# Side-chain recognition between a nanobody and a FeoA protein

The target was a FeoA family protein from Tepidibacter.

Target sequence: MQTTLKDLDIEKKCIVIGLLNDGISRRRMLDLGIVPGALIEGIRKSPLGEPKLYKIKGALIALRKEETVNILVKIVEK

Starting nanobody, numbered sequentially along the chain: QVQLQESGGGLVQPGGSLRLSCAASGTIIKENTMGWYRQAPGKERELVASINSRGRTYYAESVEGRFTISRDNVKNTLYLQMNSLKPEDTAMYYCRDIDTDSWGQGTQVTVSS

Here is the predicted structure of the unmutated complex.
């Protein structure tokens, strides 16, 4: 299923297919390893639901919805 | 509260064109990431095109080069121009404000000979 990273549930995985980010925000995403083909796993969310913790290239990265709406993914089963 | 109203769906022959519209209220679409999703019978709803607040666009590979997402910020309306339609494009099409997680009711697109 193709969507944005915002929609990735806890314990689910996805593969990045593209970025809508530009400028400094895009550079930061790329530096974090958020590139086409990267595997991302939803780990948990804060009590308020945001930010949400993701596993990306072995690192735990917190992202807010303002960032995740710009990260295009294909959700994988399991 | 956010309201999204799609229109412009219908029955069209293969190779034909349709333009979907999504009139929005309770949100300012130029400030948000907006998307068109579709759901074919027996399949999951999937993103086919999106546009963010800075005007950058994404298209699913299956529609690249045939579909164009755009918006009219004065009318607060999102569009999907669909050209060279194929039977595989048959689905219910939904407008979504991704930032607010708001959905329209959907408009049916049916491509058949």
């Amino acid at each position: 299923m193709q969507t944005t990273l915002k929609d990735l549930d806890i314990e689910k995985k996805c593969i990045v297919i593209g970025l809508l980010n530009d400028g400094i925000s895009r550079r930061r995403m790329l530096d974090l390893g958020i590139v086409p083909g990267a595997l991302i796993e939803g780990i948990r969310k804060s009590p308020l639901g945001e930010p949400k913790l993701y596993k990306i290239k072995g690192a735990l990265i917190a992202l807010r919805k303002e960032e995740t709406v710009n990260i295009l993914v294909k959700i994988v089963e399991k | 509260q956010v309201q999204l109203q799609e229109s412009g769906g219908g029955l069209v022959q293969p190779g034909g064109s349709l333009r979907l519209s999504c009139a929005a209220s309770g949100t300012i679409i130029k400030e948000n990431t907006m998307g068109w999703y579709r759901q074919a019978p027996g399949k999951e709803r999937e993103l086919v095109a999106s546009i963010n607040s800075r005007g950058r666009t994404y298209y699913a590979e299956s529609v690249e080069g045939r579909f164009t997402i755009s918006r009219d910020n004065v009318k607060n309306t999102l569009y999907l121009q669909m050209n060279s339609l194929k039977p595989e494009d048959t689905a219910m099409y939904y407008c979504r404000d991704i930032d607010t997680d708001s959905w329209g009711q959907g408009t049916q697109v049916t491509v058949s000979s």

All structures and outcomes here were computed, with each effect judged by comparing predicted interfaces, and none was measured.

## 1. Y58->F/R96->G

The binder's Y58, in CDR2, hydrogen-bonded to target Q2 and lay against I17 and L72. Its R96, in CDR3, formed a salt bridge with target D7, close to the like-charged K6. Together, the substitutions were predicted to be very harmful. No reliable complex emerged, so the loss of the hydroxyl could not be separated from the loss of the charge.

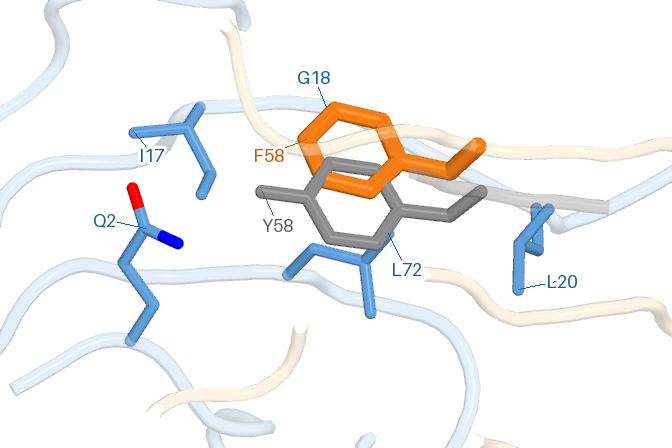
Y58->F beside target Q2, I17 and L72, with the old side chain gray, the new one orange and target residues blue. The close-ups each come from a single predicted structure, whose polar contacts are dashed; the discussion ignores those that don't recur across predictions.

## 2. I98->V

In CDR3, I98 rested against target T4 and V69 and hydrogen-bonded through its backbone to K6. Shortening it was predicted to be harmless, though no gain. Valine kept these contacts, suggesting that the extra carbon contributed little. The starting design remained the running best.

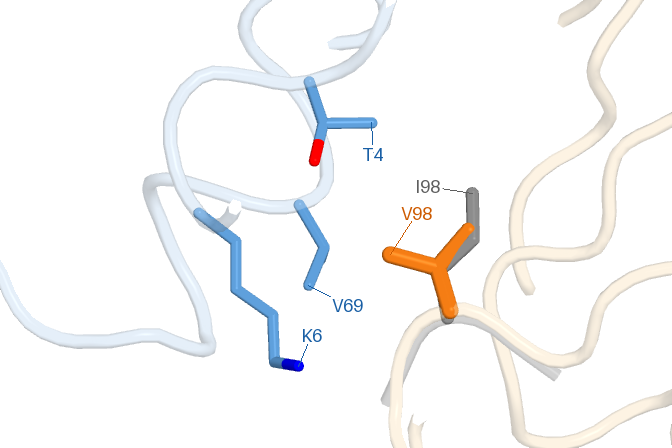
I98->V with target T4, K6 and V69.

## 3. D99->Y

The CDR3 residue D99 only grazed target K65, E66 and V69. Tyrosine here was predicted to strengthen binding, and the variant became the running best. The new side chain lay against the helical K65 and E66 and hydrogen-bonded to E66. It probably gained by covering their aliphatic stems, and perhaps by removing a negative charge near E66.

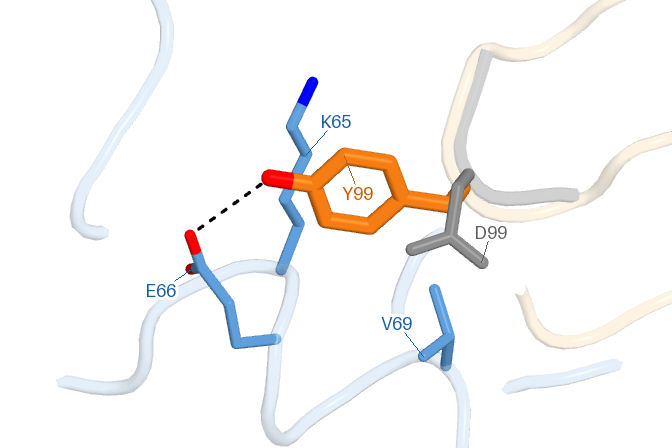
D99->Y with target K65, E66 and V69.

## 4. N52->M/D101->Y

N52, in CDR2, touched target L20 and hydrogen-bonded to its backbone and to N70, while D101, in CDR3, merely brushed K6. The pair was computed to be strongly unfavorable. The variant found no dependable binding position. Both substitutions put larger, less polar side chains in place of small polar ones, and either could have been responsible.

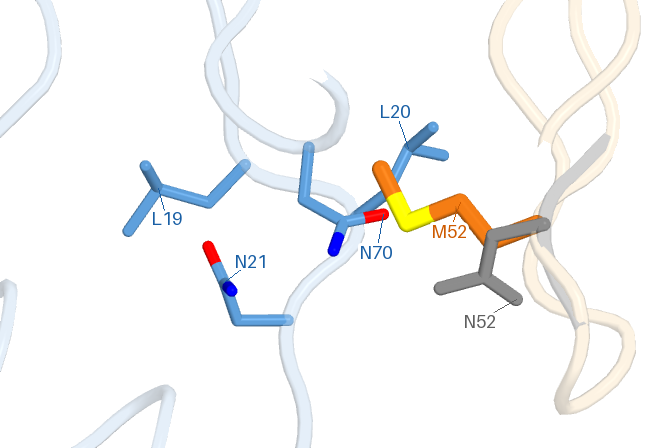
N52->M near target L20 and N70, with the variant laid onto the earlier design's pose.

## 5. Y58->W

Binder Y58 still bonded to target Q2 and covered the strand residues I17 and L72. The larger ring was expected to help, and W58 joined Y99 in the running best. Tryptophan gave up the bond to Q2 but reached L20 as well as I17 and L72, while the framework residue L47 gained a backbone hydrogen bond to Q2. Broader coverage of this hydrophobic patch apparently outweighed the lost hydroxyl.

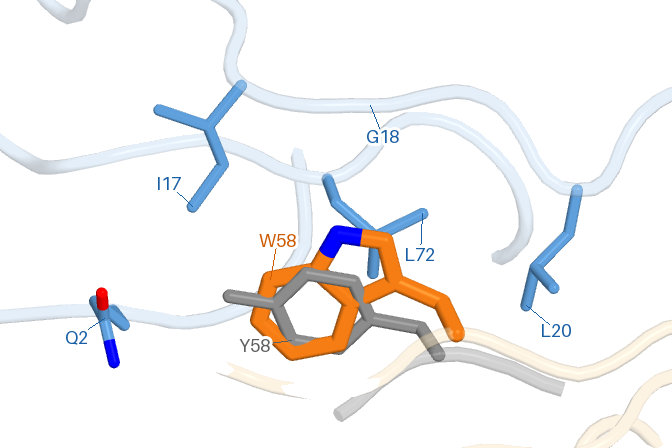
Y58->W with target Q2, I17, L20 and L72.

## 6. Y99->A

Binder Y99 lay along target K65 and E66, hydrogen-bonding to both. Trimming it to alanine was predicted to weaken binding, so tyrosine stayed. A99 had only faint contact with target K6 and V69. Since alanine is also uncharged, the earlier gain probably owed something to contact with the helix, beyond removal of the aspartate's charge.

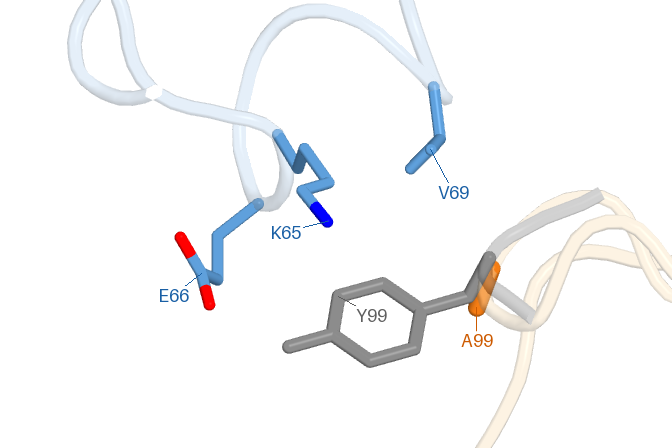
Y99->A with target K65, E66 and V69.

## 7. N52->I/R54->P

Within CDR2, N52 touched target L20 and bonded to its backbone, and R54 lay against D22 in a salt bridge. This variant was expected to hurt badly. I52 still touched L20 without the hydrogen bond, P54 made no lasting contact, and binder R56 slipped off L20. The grip on this target loop seems to have loosened, and proline may also have distorted CDR2, but neither substitution was isolated.

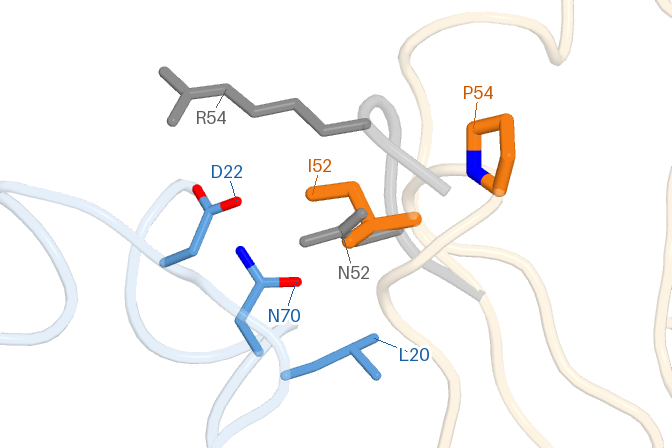
N52->I/R54->P with target L20, D22 and N70.

## 8. R56->Q/R96->V

R56, in CDR2, rested on target L20 and D22, while R96 paired with D7. Replacing both arginines was predicted to be severely damaging. Q56 kept its neighbors, added N21 and hydrogen-bonded to D22, but V96 had no persistent partner. Binder N52 lost L20, and T33, in CDR1, lost a hydrogen bond to N70. A new salt bridge from binder D101 to target K6 evidently did not compensate, although it also brought D101 near the like-charged D7.

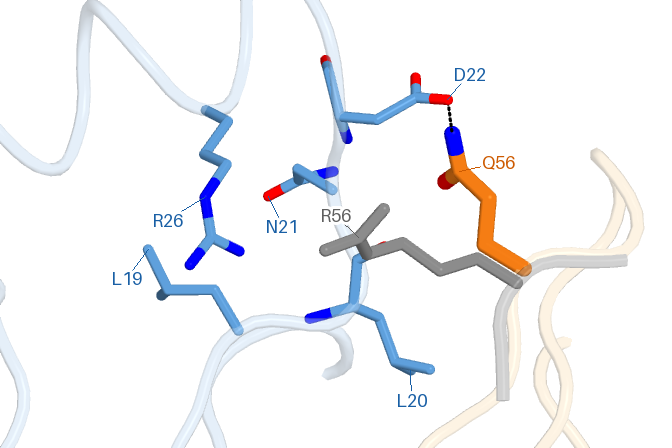
R56->Q with target L20, N21 and D22.

## 9. R96->L

Here the arginine bridging to target D7, beside K6, was replaced alone. The effect was computed to be highly unfavorable. Leucine made no stable contact, and distant interactions shifted too: binder R54 lost its salt bridge to D22, T33 left V69, and N52 traded L20 for a bond to D22. The pairing with D7 probably helped hold the whole nanobody in register.

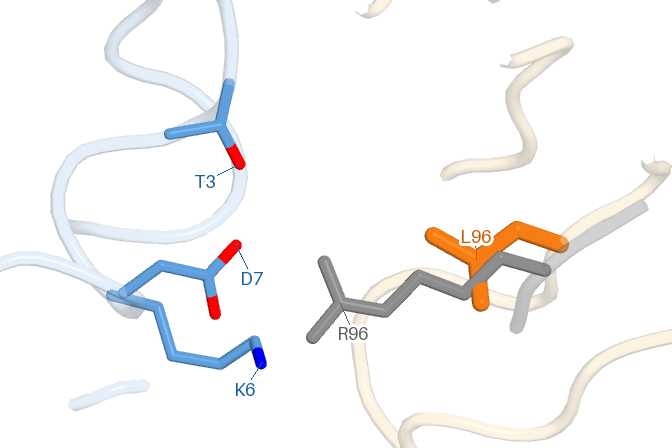
R96->L with target T3, K6 and D7.

## 10. S50->F/R96->N

S50, in CDR2, lay just within reach of target L20 and L72, and R96 supplied the charge opposite D7. The prediction was of a very harmful change, with no credible pose. Losing the arginine could have been enough, so this said little about phenylalanine at position 50.

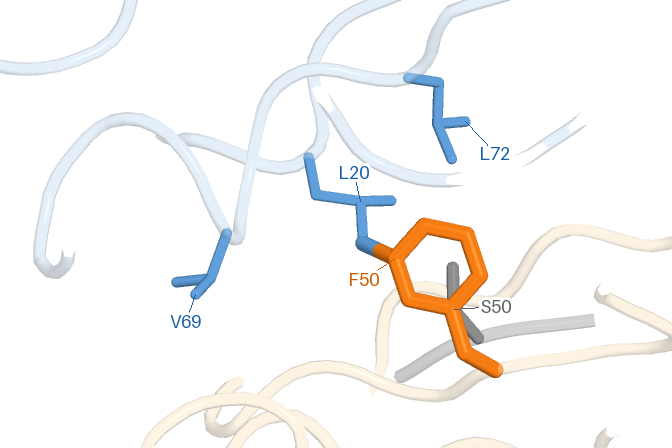
S50->F with target L20, V69 and L72.

## 11. I98->A

Binder I98 sat against target T4 and V69. Alanine was predicted to be tolerated, without improving on the running best. It lost T4 but still touched V69 and made a backbone hydrogen bond to K6, while binder L47 settled against Q2 and L72. As with valine, the main chain seemed to matter more than side-chain size.

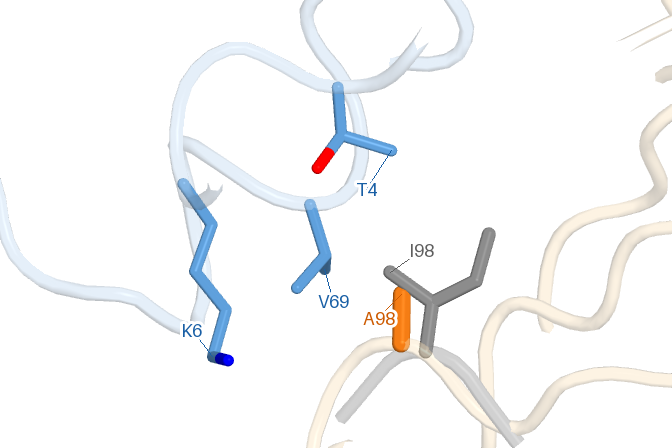
I98->A with target T4, K6 and V69.

## 12. N52->T

The binder's N52 contacted target L20 and hydrogen-bonded to its backbone. Threonine was expected neither to help nor to hurt, and asparagine was retained. T52 kept the contact but not the bond, which binder R56 now made instead. That handover may explain why a small polar replacement cost so little.

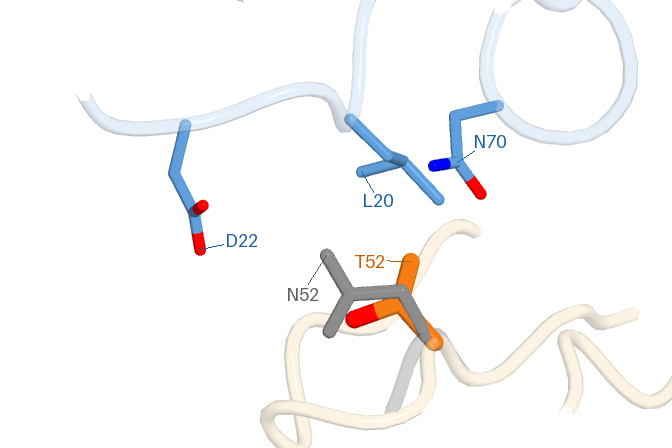
N52->T with target L20, D22 and N70.

## 13. N52->L/R56->N

Both CDR2 residues touched target L20, with N52 bonding to its backbone and R56 also reaching D22. Changing them together was predicted to weaken binding greatly. L52 lay against L20 and N70, N56 hydrogen-bonded to the L20 backbone and D22, and binder R54 no longer lay against D22. These contacts did not readily explain so large a loss.

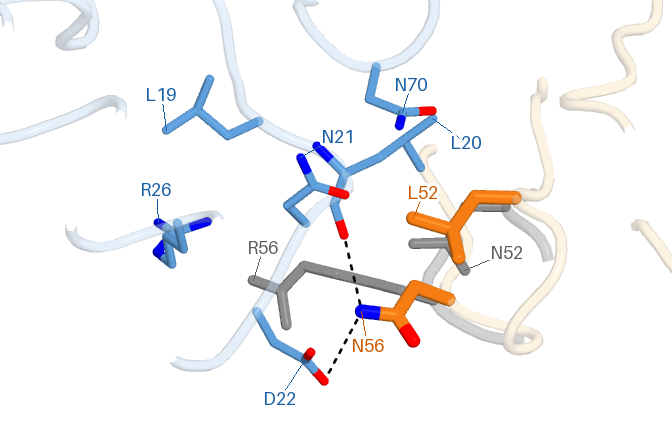
N52->L/R56->N with target L20, D22 and N70.

## 14. R56->K

Binder R56 stretched across target L20 and D22. Lysine was computed to be harmless but no better, so arginine stayed. K56 touched the same residues, suggesting that a long, positively charged side chain served here without needing a guanidinium group.

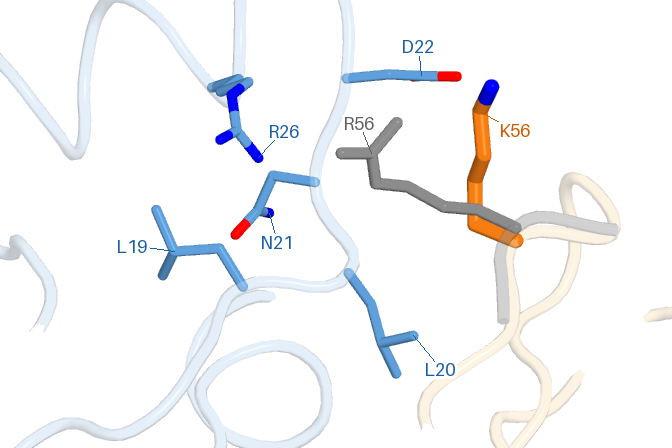
R56->K with target L20, D22 and R26.

## 15. S50->R/R56->N

Binder S50 had only marginal contact with target L20 and L72, whereas R56 lay on L20 and D22. A strongly damaging effect was predicted, and the complex could not be placed with confidence. A bulky charge may have suited the leucine patch poorly. However, N56 also appeared in variant 13, and neither substitution was tried alone.

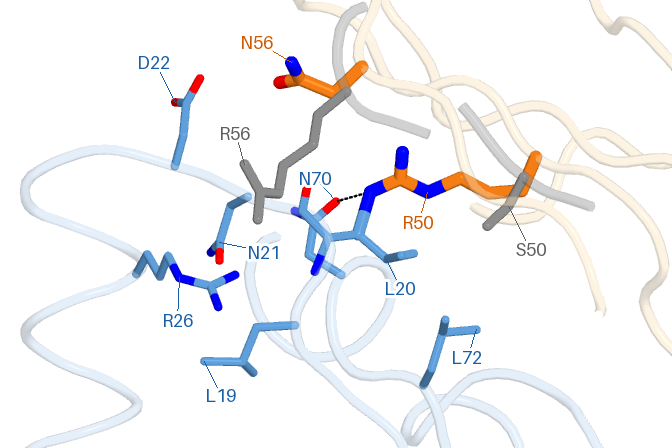
S50->R/R56->N with target L20, D22 and L72.

## 16. R96->Y

The binder's R96, salt-bridged to target D7, was exchanged for another large side chain. This was expected to hurt substantially. Tyrosine only skimmed K6 and D7, and binder R54 again lost its bridge to D22. New bonds from binder D101 to K6 and from N52 to D22 did not make up for it. Bulk apparently could not stand in for positive charge.

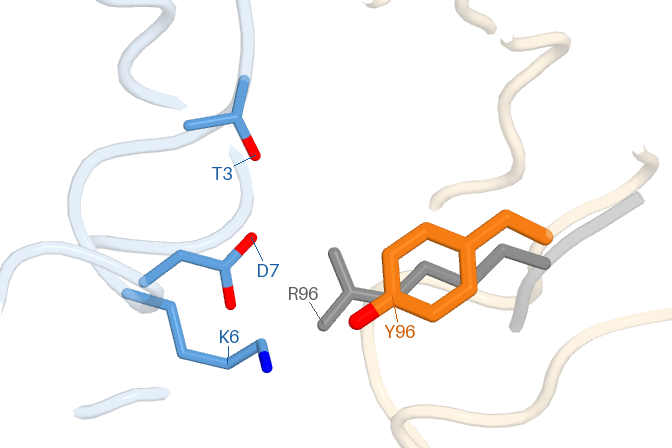
R96->Y with target T3, K6 and D7.

## 17. D101->N

Binder D101 made only glancing contact with target K6. Its neutral amide counterpart was computed to be unfavorable. N101 had no consistent contact, and elsewhere binder T33 and the framework residue Y37 exchanged their bonds to N70 and T3 for bonds to the backbones of V69 and Q2. A weak attraction to K6 may have been lost, but the local contacts gave no clear explanation.

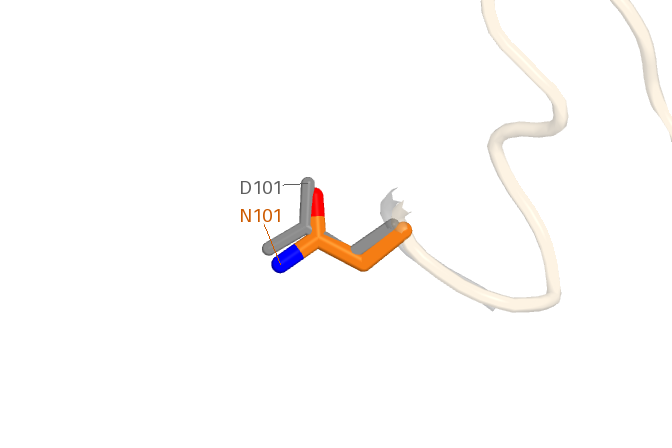
D101->N with the old binder laid onto the new pose and no target residue close enough to be drawn.

## 18. Y99->L/T100->L

In CDR3, Y99 covered and hydrogen-bonded to target K65 and E66, while T100 had no regular contact. The two leucines were predicted to be advantageous and were kept. L99 lay against K65, E66 and V69 without the hydrogen bonds, L100 stayed off the target, and binder T33 lost its bond to N70. Nonpolar coverage of the helix may have been what counted, although an indirect contribution from L100 could not be excluded.

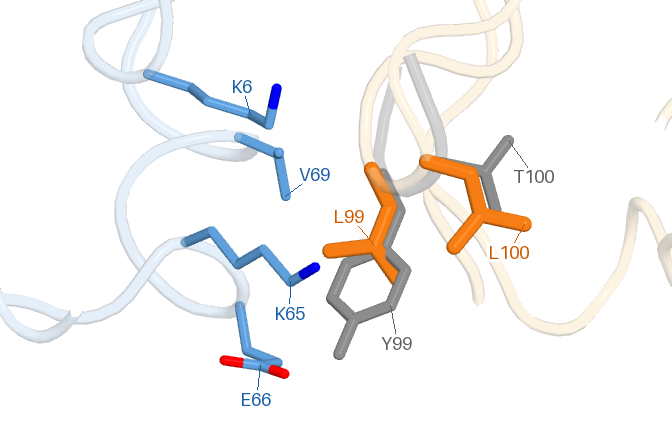
Y99->L/T100->L with target K6, K65, E66 and V69.

## The resulting design

Variant 18 was the best overall. It carried Y58->W/D99->L/T100->L and was predicted to bind far better than the starting nanobody, with a confidently modelled interface.

Final sequence: QVQLQESGGGLVQPGGSLRLSCAASGTIIKENTMGWYRQAPGKERELVASINSRGRTWYAESVEGRFTISRDNVKNTLYLQMNSLKPEDTAMYYCRDILLDSWGQGTQVTVSS

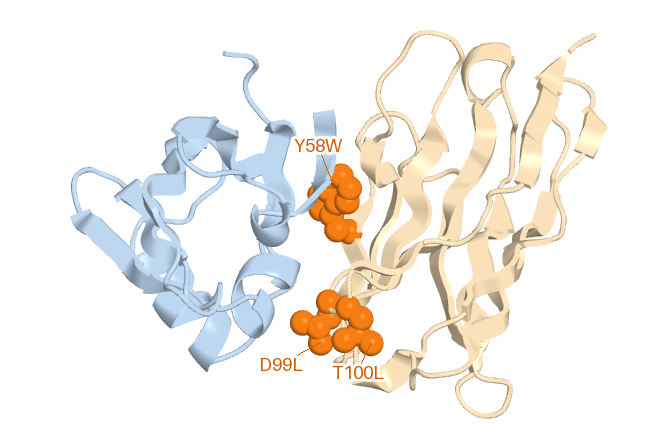
The final complex, with the target pale blue, the binder pale orange and side chains that differ from the start as orange spheres.

## What the target wants

The predictions favored arginine at binder position 96, opposite target D7, despite the nearby K6. Every variant lacking it fared far worse, including those with no other substitution. They also favored broad nonpolar surfaces: tryptophan at 58 over target I17, L20 and L72, and tyrosine or leucine at 99 along the K65–E66 helix, with leucine tested only alongside L100.

At the target's L20–D22 loop, the favored arrangement was a small polar residue at binder position 52, arginine at 54, and arginine or lysine at 56. Position 98 accepted smaller aliphatic residues, with its backbone bonded to target K6. Binder T33 on V69, and the framework residues Y37 and L47 along the Q2–T3 strand, completed the interface but were never substituted.

The predictions argued against removing the charge at 96 or 101 and against shrinking 99 to alanine. Large residues at 50, hydrophobic ones at 52, proline at 54 and neutral amides at 56 also warranted caution, although each appeared only in a double substitution.